# Mutating a nanobody against an Intrasporangiaceae endonuclease domain

The site posed a problem of mixed chemistry: aspartates, arginine, exposed backbone and nonpolar side chains lay close together across strands and loops. The target was an endonuclease domain-containing protein from Intrasporangiaceae, possibly just one domain of it, and the binder was a nanobody. Every structure and outcome here was computed, not measured.

Target sequence: MGESRARLVLVELGLDVRSQVAIYDDDGDFVGRVDFLVDGDVVVEFDGAVKYDGAEGRDALVAEKIREDRLRALGYRVIRLTWADLDRPSYVAGLIRRARGS

Starting binder: QVQLQESGGGLVQAGGSLRLSCAASGHRRILLAMGWFRQAPGKEREFVGAILANGRRKSYADSVKDRFTISRDNAKNTVYLEMNNLKPEDTAVYYCAASEEVPGRWYDGDGYDYWGQGTQVTVSS

The two are predicted to dock like this:
Amino acid sequence: MGESRARLVLVELGLDVRSQVAIYDDDGDFVGRVDFLVDGDVVVEFDGAVKYDGAEGRDALVAEKIREDRLRALGYRVIRLTWADLDRPSYVAGLIRRARGS
Amino acid sequence: QVQLQESGGGLVQAGGSLRLSCAASGHRRILLAMGWFRQAPGKEREFVGAILANGRRKSYADSVKDRFTISRDNAKNTVYLEMNNLKPEDTAVYYCAASEEVPGRWYDGDGYDYWGQGTQVTVSS
Repeated sequence: MGESRARLVLVELGLDVRSQVAIYDDDGDFVGRVDFLVDGDVVVEFDGAVKYDGAEGRDALVAEKIREDRLRALGYRVIRLTWADLDRPSYVAGLIRRARGS
Repeated sequence: QVQLQESGGGLVQAGGSLRLSCAASGHRRILLAMGWFRQAPGKEREFVGAILANGRRKSYADSVKDRFTISRDNAKNTVYLEMNNLKPEDTAVYYCAASEEVPGRWYDGDGYDYWGQGTQVTVSS
């Protein structure tokens, strides 16, 4: 549900939005499947789903950080949207513009 | 449907340079991968190089590394290949290829959805 709203917000901003995009590294190894790839450059993740509690939560947070670092190393810009952000389309546009660079 | 149009081929002396262009038409969305393959007479089509839509992920065949530079303009769905220090073994028909998905293996032609008609590059010794 949150991802569907996030997609709508991104599409209504006039962006090229691809959902559930598989990303591979230069050796052909799978890095991850991202929620959205915007304009071929900006990875947009909807970060409202999972509470990270206890040891299992810490492992999940570490795994997400490693995955995000791999995406950035491949040259992707990465932003995360929350539920609150979905009510602020202009703020989302600003995040994406800043992530695409100067 | 999507059509790829190459340009910039021709005849050049060894050591010379050429710049190829390939524009995609009939497509409303950014092509997530664009690249170049080439085929010399009597040989199989081979990978030259590719670039993903973020403009920073690039891959080249070893034989052209450091001599060829790939770039793209996402607003125009156009890929470019700057070929420097050309050698007679670079003589081939150069084909533009594109994919709507990020390919897992860049050198594999089966990962590309669209192909151009090719442009001839001839390098005289």

Numbering is sequential along each chain, not by antibody convention. Each step mutated the reference, meaning the best design so far.

## Step 1: Asn54Tyr

The binder's Asn54, in CDR2, hydrogen-bonded to the backbones of target Gly40 and Leu74 and lay against Asp41 and Tyr76. Asn54Tyr was expected to leave affinity about intact, and the reference stood. Tyrosine lost both bonds and rested on target Asp39 and Asp41. New contacts nearby, including binder Leu52 on target Tyr76, may have compensated.

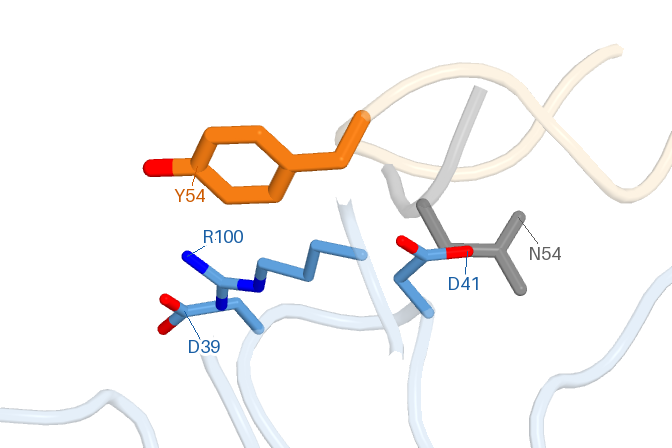
Asn54Tyr with target Asp39, Asp41 and Arg100, the old binder overlaid on the new pose (old side chain gray, new orange, target blue). These views use one predicted model apiece and draw its polar contacts as dashes; the discussion ignores those that don't recur across predictions.

## Step 2: Leu32Pro

In CDR1, binder Leu32 sat against target Arg18 and Leu37. Assessed by prediction, Leu32Pro underperformed the reference. No reliable pose emerged, so any reason is conjecture, but proline both shortens the side chain and constrains the backbone.

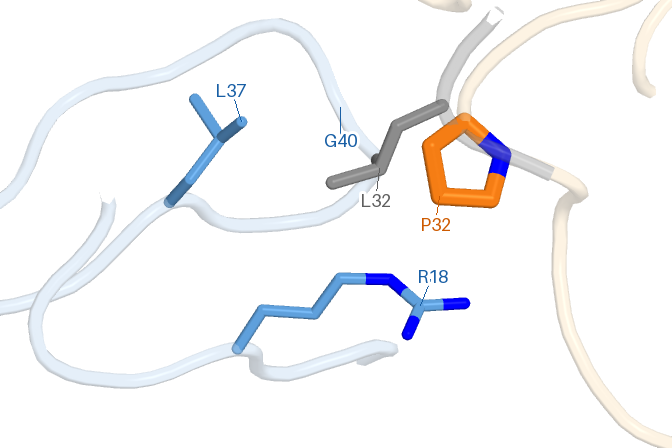
Leu32Pro with target Arg18, Leu37 and Gly40.

## Step 3: Arg29Asp

Binder Arg29, also in CDR1, formed a salt bridge with target Asp16 and hydrogen-bonded to the Val17 backbone, while touching the like-charged Arg18. In our computational screen, Arg29Asp was predicted to weaken binding. Aspartate lost those contacts and sat near Asp16, apparently trading one repulsion for another.

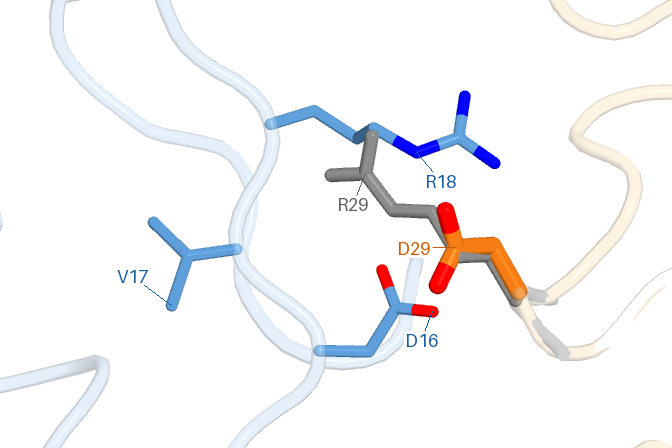
Arg29Asp with target Asp16, Val17 and Arg18.

## Step 4: Arg29Gln

Arg29Gln replaced the same binder arginine, positioned between the target's acidic Asp16 and basic Arg18. My read of the prediction was a probable gain in affinity, and this became the reference. Glutamine touched both and kept the bond to the Val17 backbone, so a neutral donor seemed to suit these opposite charges. Elsewhere, binder Glu100 gained a salt bridge with target Arg18, while binder Arg56 lost its own with target Asp41.

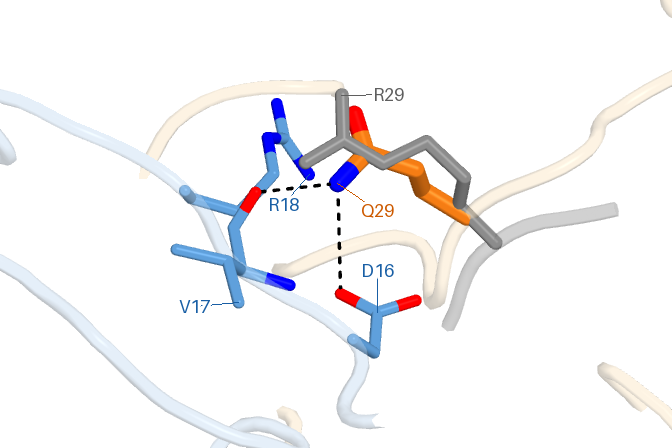
Arg29Gln with target Asp16, Val17 and Arg18.

## Step 5: Ile30Val

Binder Ile30 in CDR1 hydrogen-bonded through its backbone to target Asp16 and Arg18, and nestled against Asp16 and Asp39. What Ile30Val did in the model was lower affinity. The bonds survived, but valine missed Asp39, and binder Leu32 lost touch with target Arg18. Isoleucine's extra carbon probably helped seat the loop.

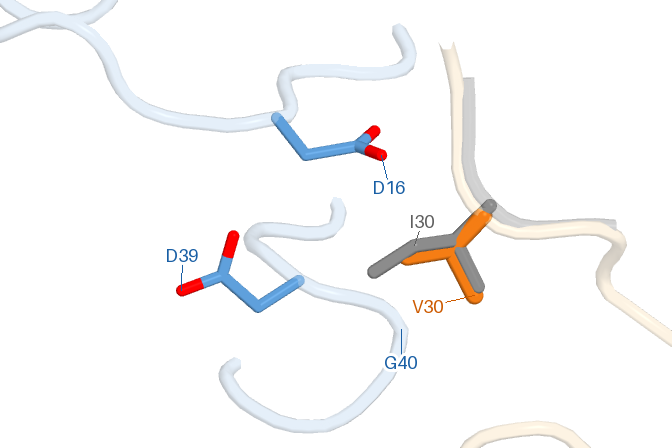
Ile30Val with target Asp16, Asp39 and Gly40.

## Step 6: Asn54Arg

Asn54Arg revisited the binder asparagine bonded to target Gly40 and Leu74. The modelled interface was plausibly less stable. Like tyrosine, arginine gave up those bonds for contact with Asp39 and Asp41, but it also brought positive charge near target Arg100. The pose shifted and binder Gln29 lost its contacts, which may explain the different outcome.

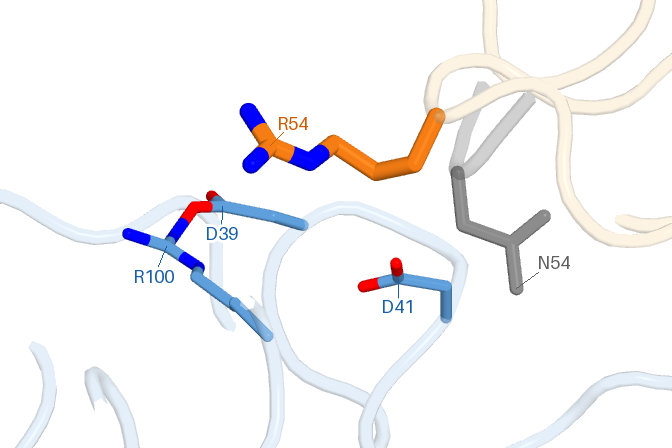
Asn54Arg with target Asp39, Asp41 and Arg100, the old binder overlaid on the new pose.

## Step 7: Leu32Phe

Leu32Phe put an aromatic ring where the binder's leucine met target Arg18 and Leu37. It was expected to lower affinity sharply. The complex could not be modelled with confidence, leaving poor fit of the ring as only a guess.

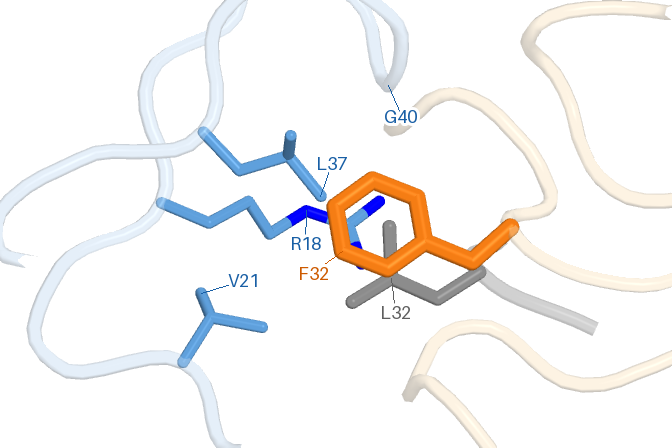
Leu32Phe with target Arg18, Val21, Leu37 and Gly40.

## Step 8: Gly104Arg

Binder Gly104, in CDR3, only grazed target Tyr24 and Gly28. Gly104Arg was predicted to outperform the reference and replaced it, with Gln29 retained. Arginine lay against both residues and hydrogen-bonded to the Gly28 backbone. Its long side chain likely covered surface that glycine could not reach.

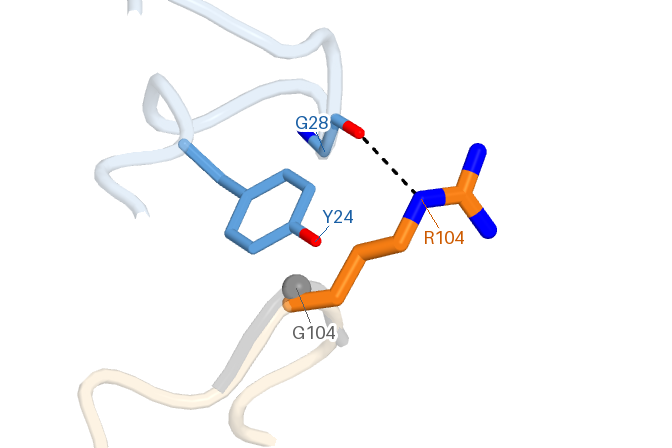
Gly104Arg with target Tyr24 and Gly28.

## Step 9: Arg57Leu

Binder Arg57 in CDR2 formed a salt bridge with target Asp26, hydrogen-bonded to Tyr76 and the Tyr24 backbone, and leaned on Leu74 and Tyr76. Arg57Leu was predicted to weaken binding. Only the Leu74 contact remained, and binder Glu100 lost its salt bridge to target Arg18. Nonpolar contact apparently could not replace arginine's polar network.

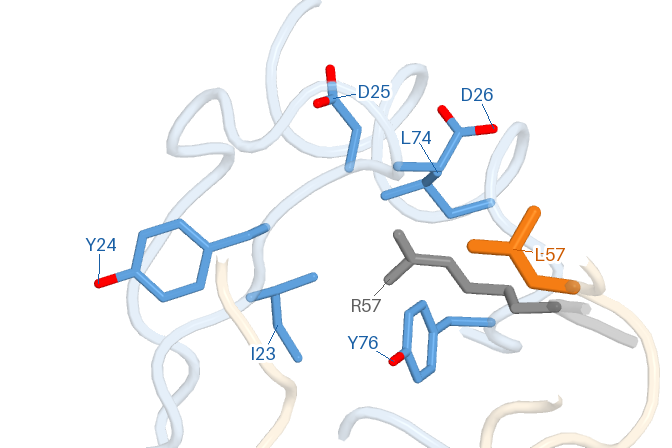
Arg57Leu with target Ile23, Tyr24, Asp25, Asp26, Leu74 and Tyr76.

## Step 10: Arg56Ile

Binder Arg56 in CDR2 touched target Gly75 and hydrogen-bonded to its backbone, close to target Arg77. I read the prediction for Arg56Ile as a probable affinity gain, and it joined Gln29 and Arg104 in a new reference. Isoleucine kept the Gly75 contact without the bond. With the Asp41 salt bridge already gone, removing a charge near Arg77 probably outweighed that loss.

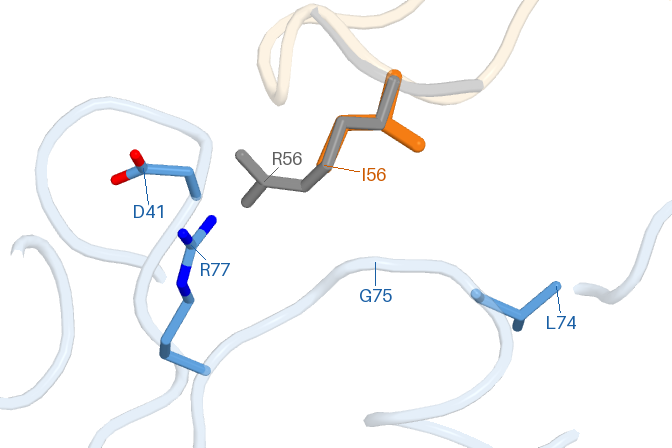
Arg56Ile with target Asp41, Leu74, Gly75 and Arg77.

## Step 11: Leu32Glu

Leu32Glu placed an acid at the binder's contact with target Arg18 and Leu37. Its computed effect was to lower affinity. Glutamate formed a salt bridge with Arg18 but lost Leu37, suggesting that nonpolar fit mattered more here than charge pairing.

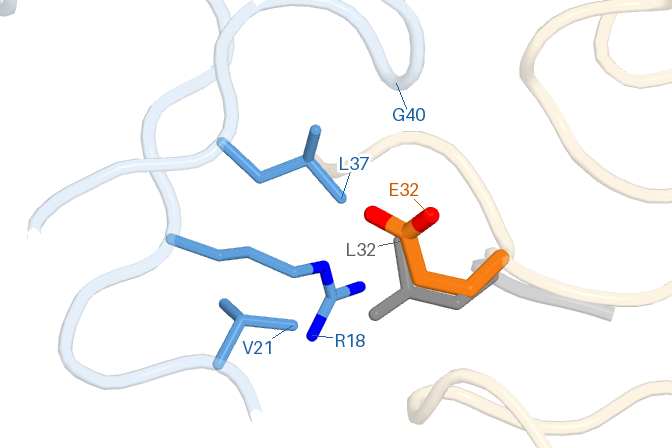
Leu32Glu with target Arg18, Val21, Leu37 and Gly40.

## Step 12: Leu32Met

Leu32Met offered target Arg18 and Leu37 an unbranched nonpolar side chain in place of the binder's leucine. The predicted interface was plausibly far less stable. Methionine touched Arg18 and Gly40 but missed Leu37, and binder Gln29 lost its bonds to target Asp16 and Val17. Leucine's shape, beyond its hydrophobicity, seemed to matter.

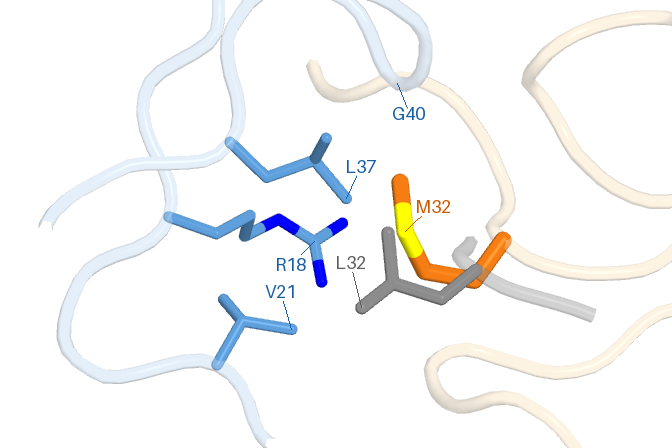
Leu32Met with target Arg18, Val21, Leu37 and Gly40.

## Step 13: Gln29Gly

By now, binder Gln29 hydrogen-bonded to target Asp16 and the Val17 backbone and touched Arg18. Gln29Gly was expected to lower affinity. Glycine scarcely reached Asp16 or Arg18, implying that neutrality was insufficient without a side chain able to make bonds.

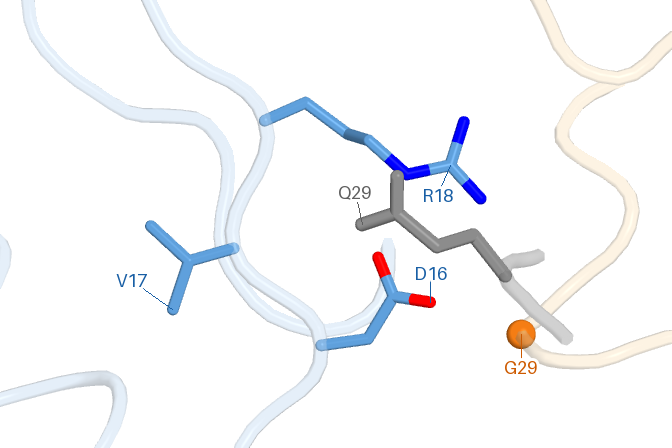
Gln29Gly with target Asp16, Val17 and Arg18.

## Step 14: Leu31Asp

Binder Leu31 in CDR1 made only glancing contact with target Arg18. Assessed by prediction, Leu31Asp fell far below the reference. No dependable pose was found, and so faint a contact did not explain the loss. Leucine may have supported the loop's shape.

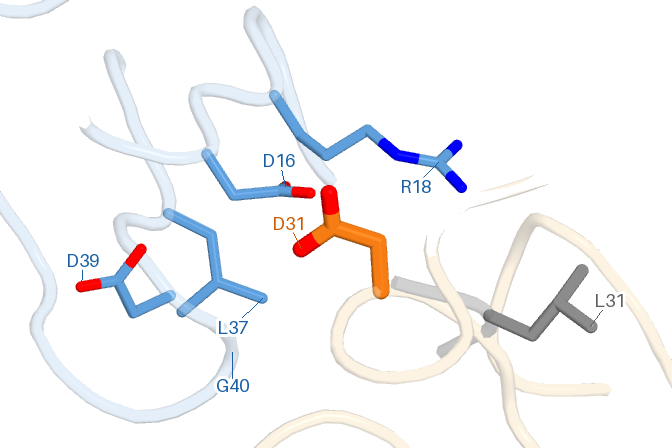
Leu31Asp with target Asp16, Arg18, Leu37, Asp39 and Gly40, the variant overlaid on the earlier pose.

## Step 15: Arg104Lys

In the current reference, binder Arg104 contacted only target Tyr24. Arg104Lys was predicted to leave binding essentially unchanged, and arginine stayed. Lysine lay against Tyr24 and Gly28, suggesting that either long, basic side chain served.

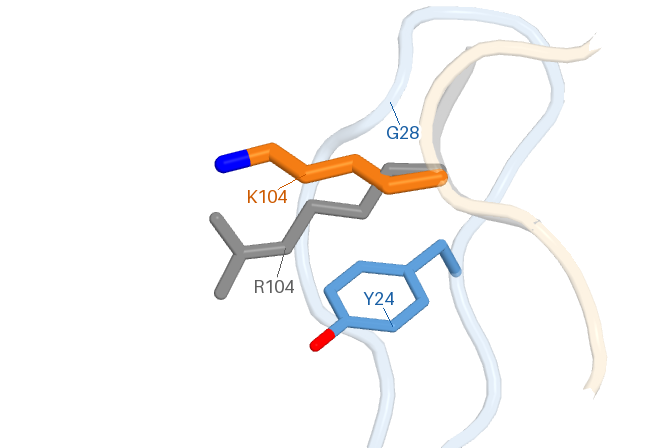
Arg104Lys with target Tyr24 and Gly28.

## Step 16: Arg57Asn

Arg57Asn shortened the binder side chain that linked target Tyr24, Asp26, Leu74 and Tyr76. My read of the model was a probable large loss in affinity. Asparagine managed only a bond to the Leu74 backbone. Like leucine, it seemingly lacked the reach and charge to engage Asp26.

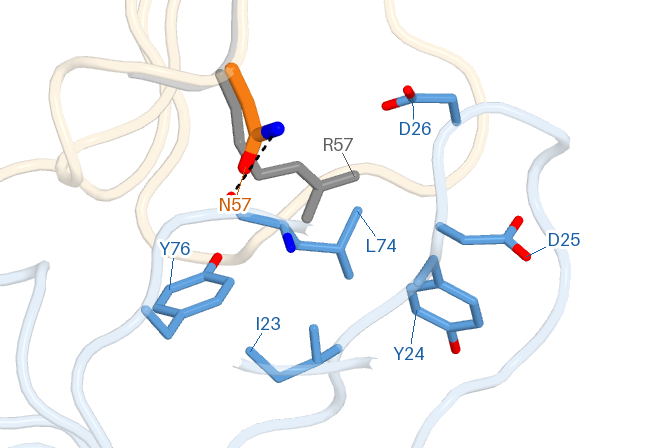
Arg57Asn with target Ile23, Tyr24, Asp25, Asp26, Leu74 and Tyr76.

## The resulting design

The best design carried Arg29Gln + Arg56Ile + Gly104Arg. It was predicted to bind far better than the start, with a confidently modelled interface.

Final binder: QVQLQESGGGLVQAGGSLRLSCAASGHRQILLAMGWFRQAPGKEREFVGAILANGIRKSYADSVKDRFTISRDNAKNTVYLEMNNLKPEDTAVYYCAASEEVPRRWYDGDGYDYWGQGTQVTVSS

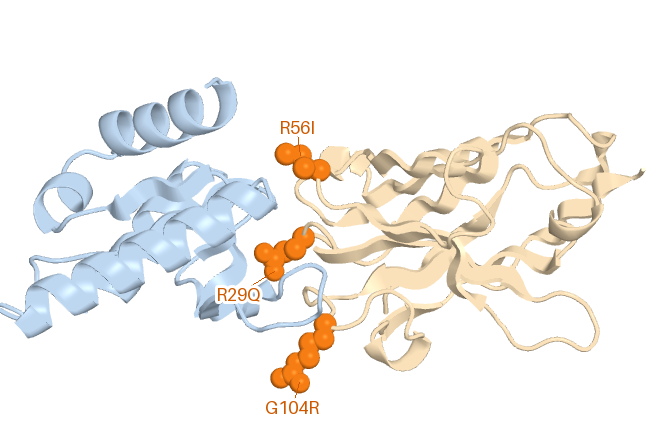
The final complex, with the target pale blue, the binder pale orange and the mutated side chains as orange spheres.

## What this target wants

In CDR1, the predictions favored a neutral hydrogen-bond donor, Gln29, between target Asp16 and Arg18. They also favored binder Ile30 reaching target Asp39, binder Leu32 fitting against target Leu37, and keeping Leu31 despite its minimal contact.

In CDR2, they favored binder Arg57 for its network around target Asp26, and uncharged Ile56 against target Gly75. Binder position 54 accepted asparagine or tyrosine. In CDR3, binder Glu100 paired with target Arg18, and either arginine or lysine at 104 covered target Tyr24.

The predictions argued against positive charge at binder positions 54 and 56, near target arginines, against acids at 29, 31 and 32, and against shortening 30 or 57. Even conservative changes such as Ile30Val and Leu32Met were predicted to cost affinity.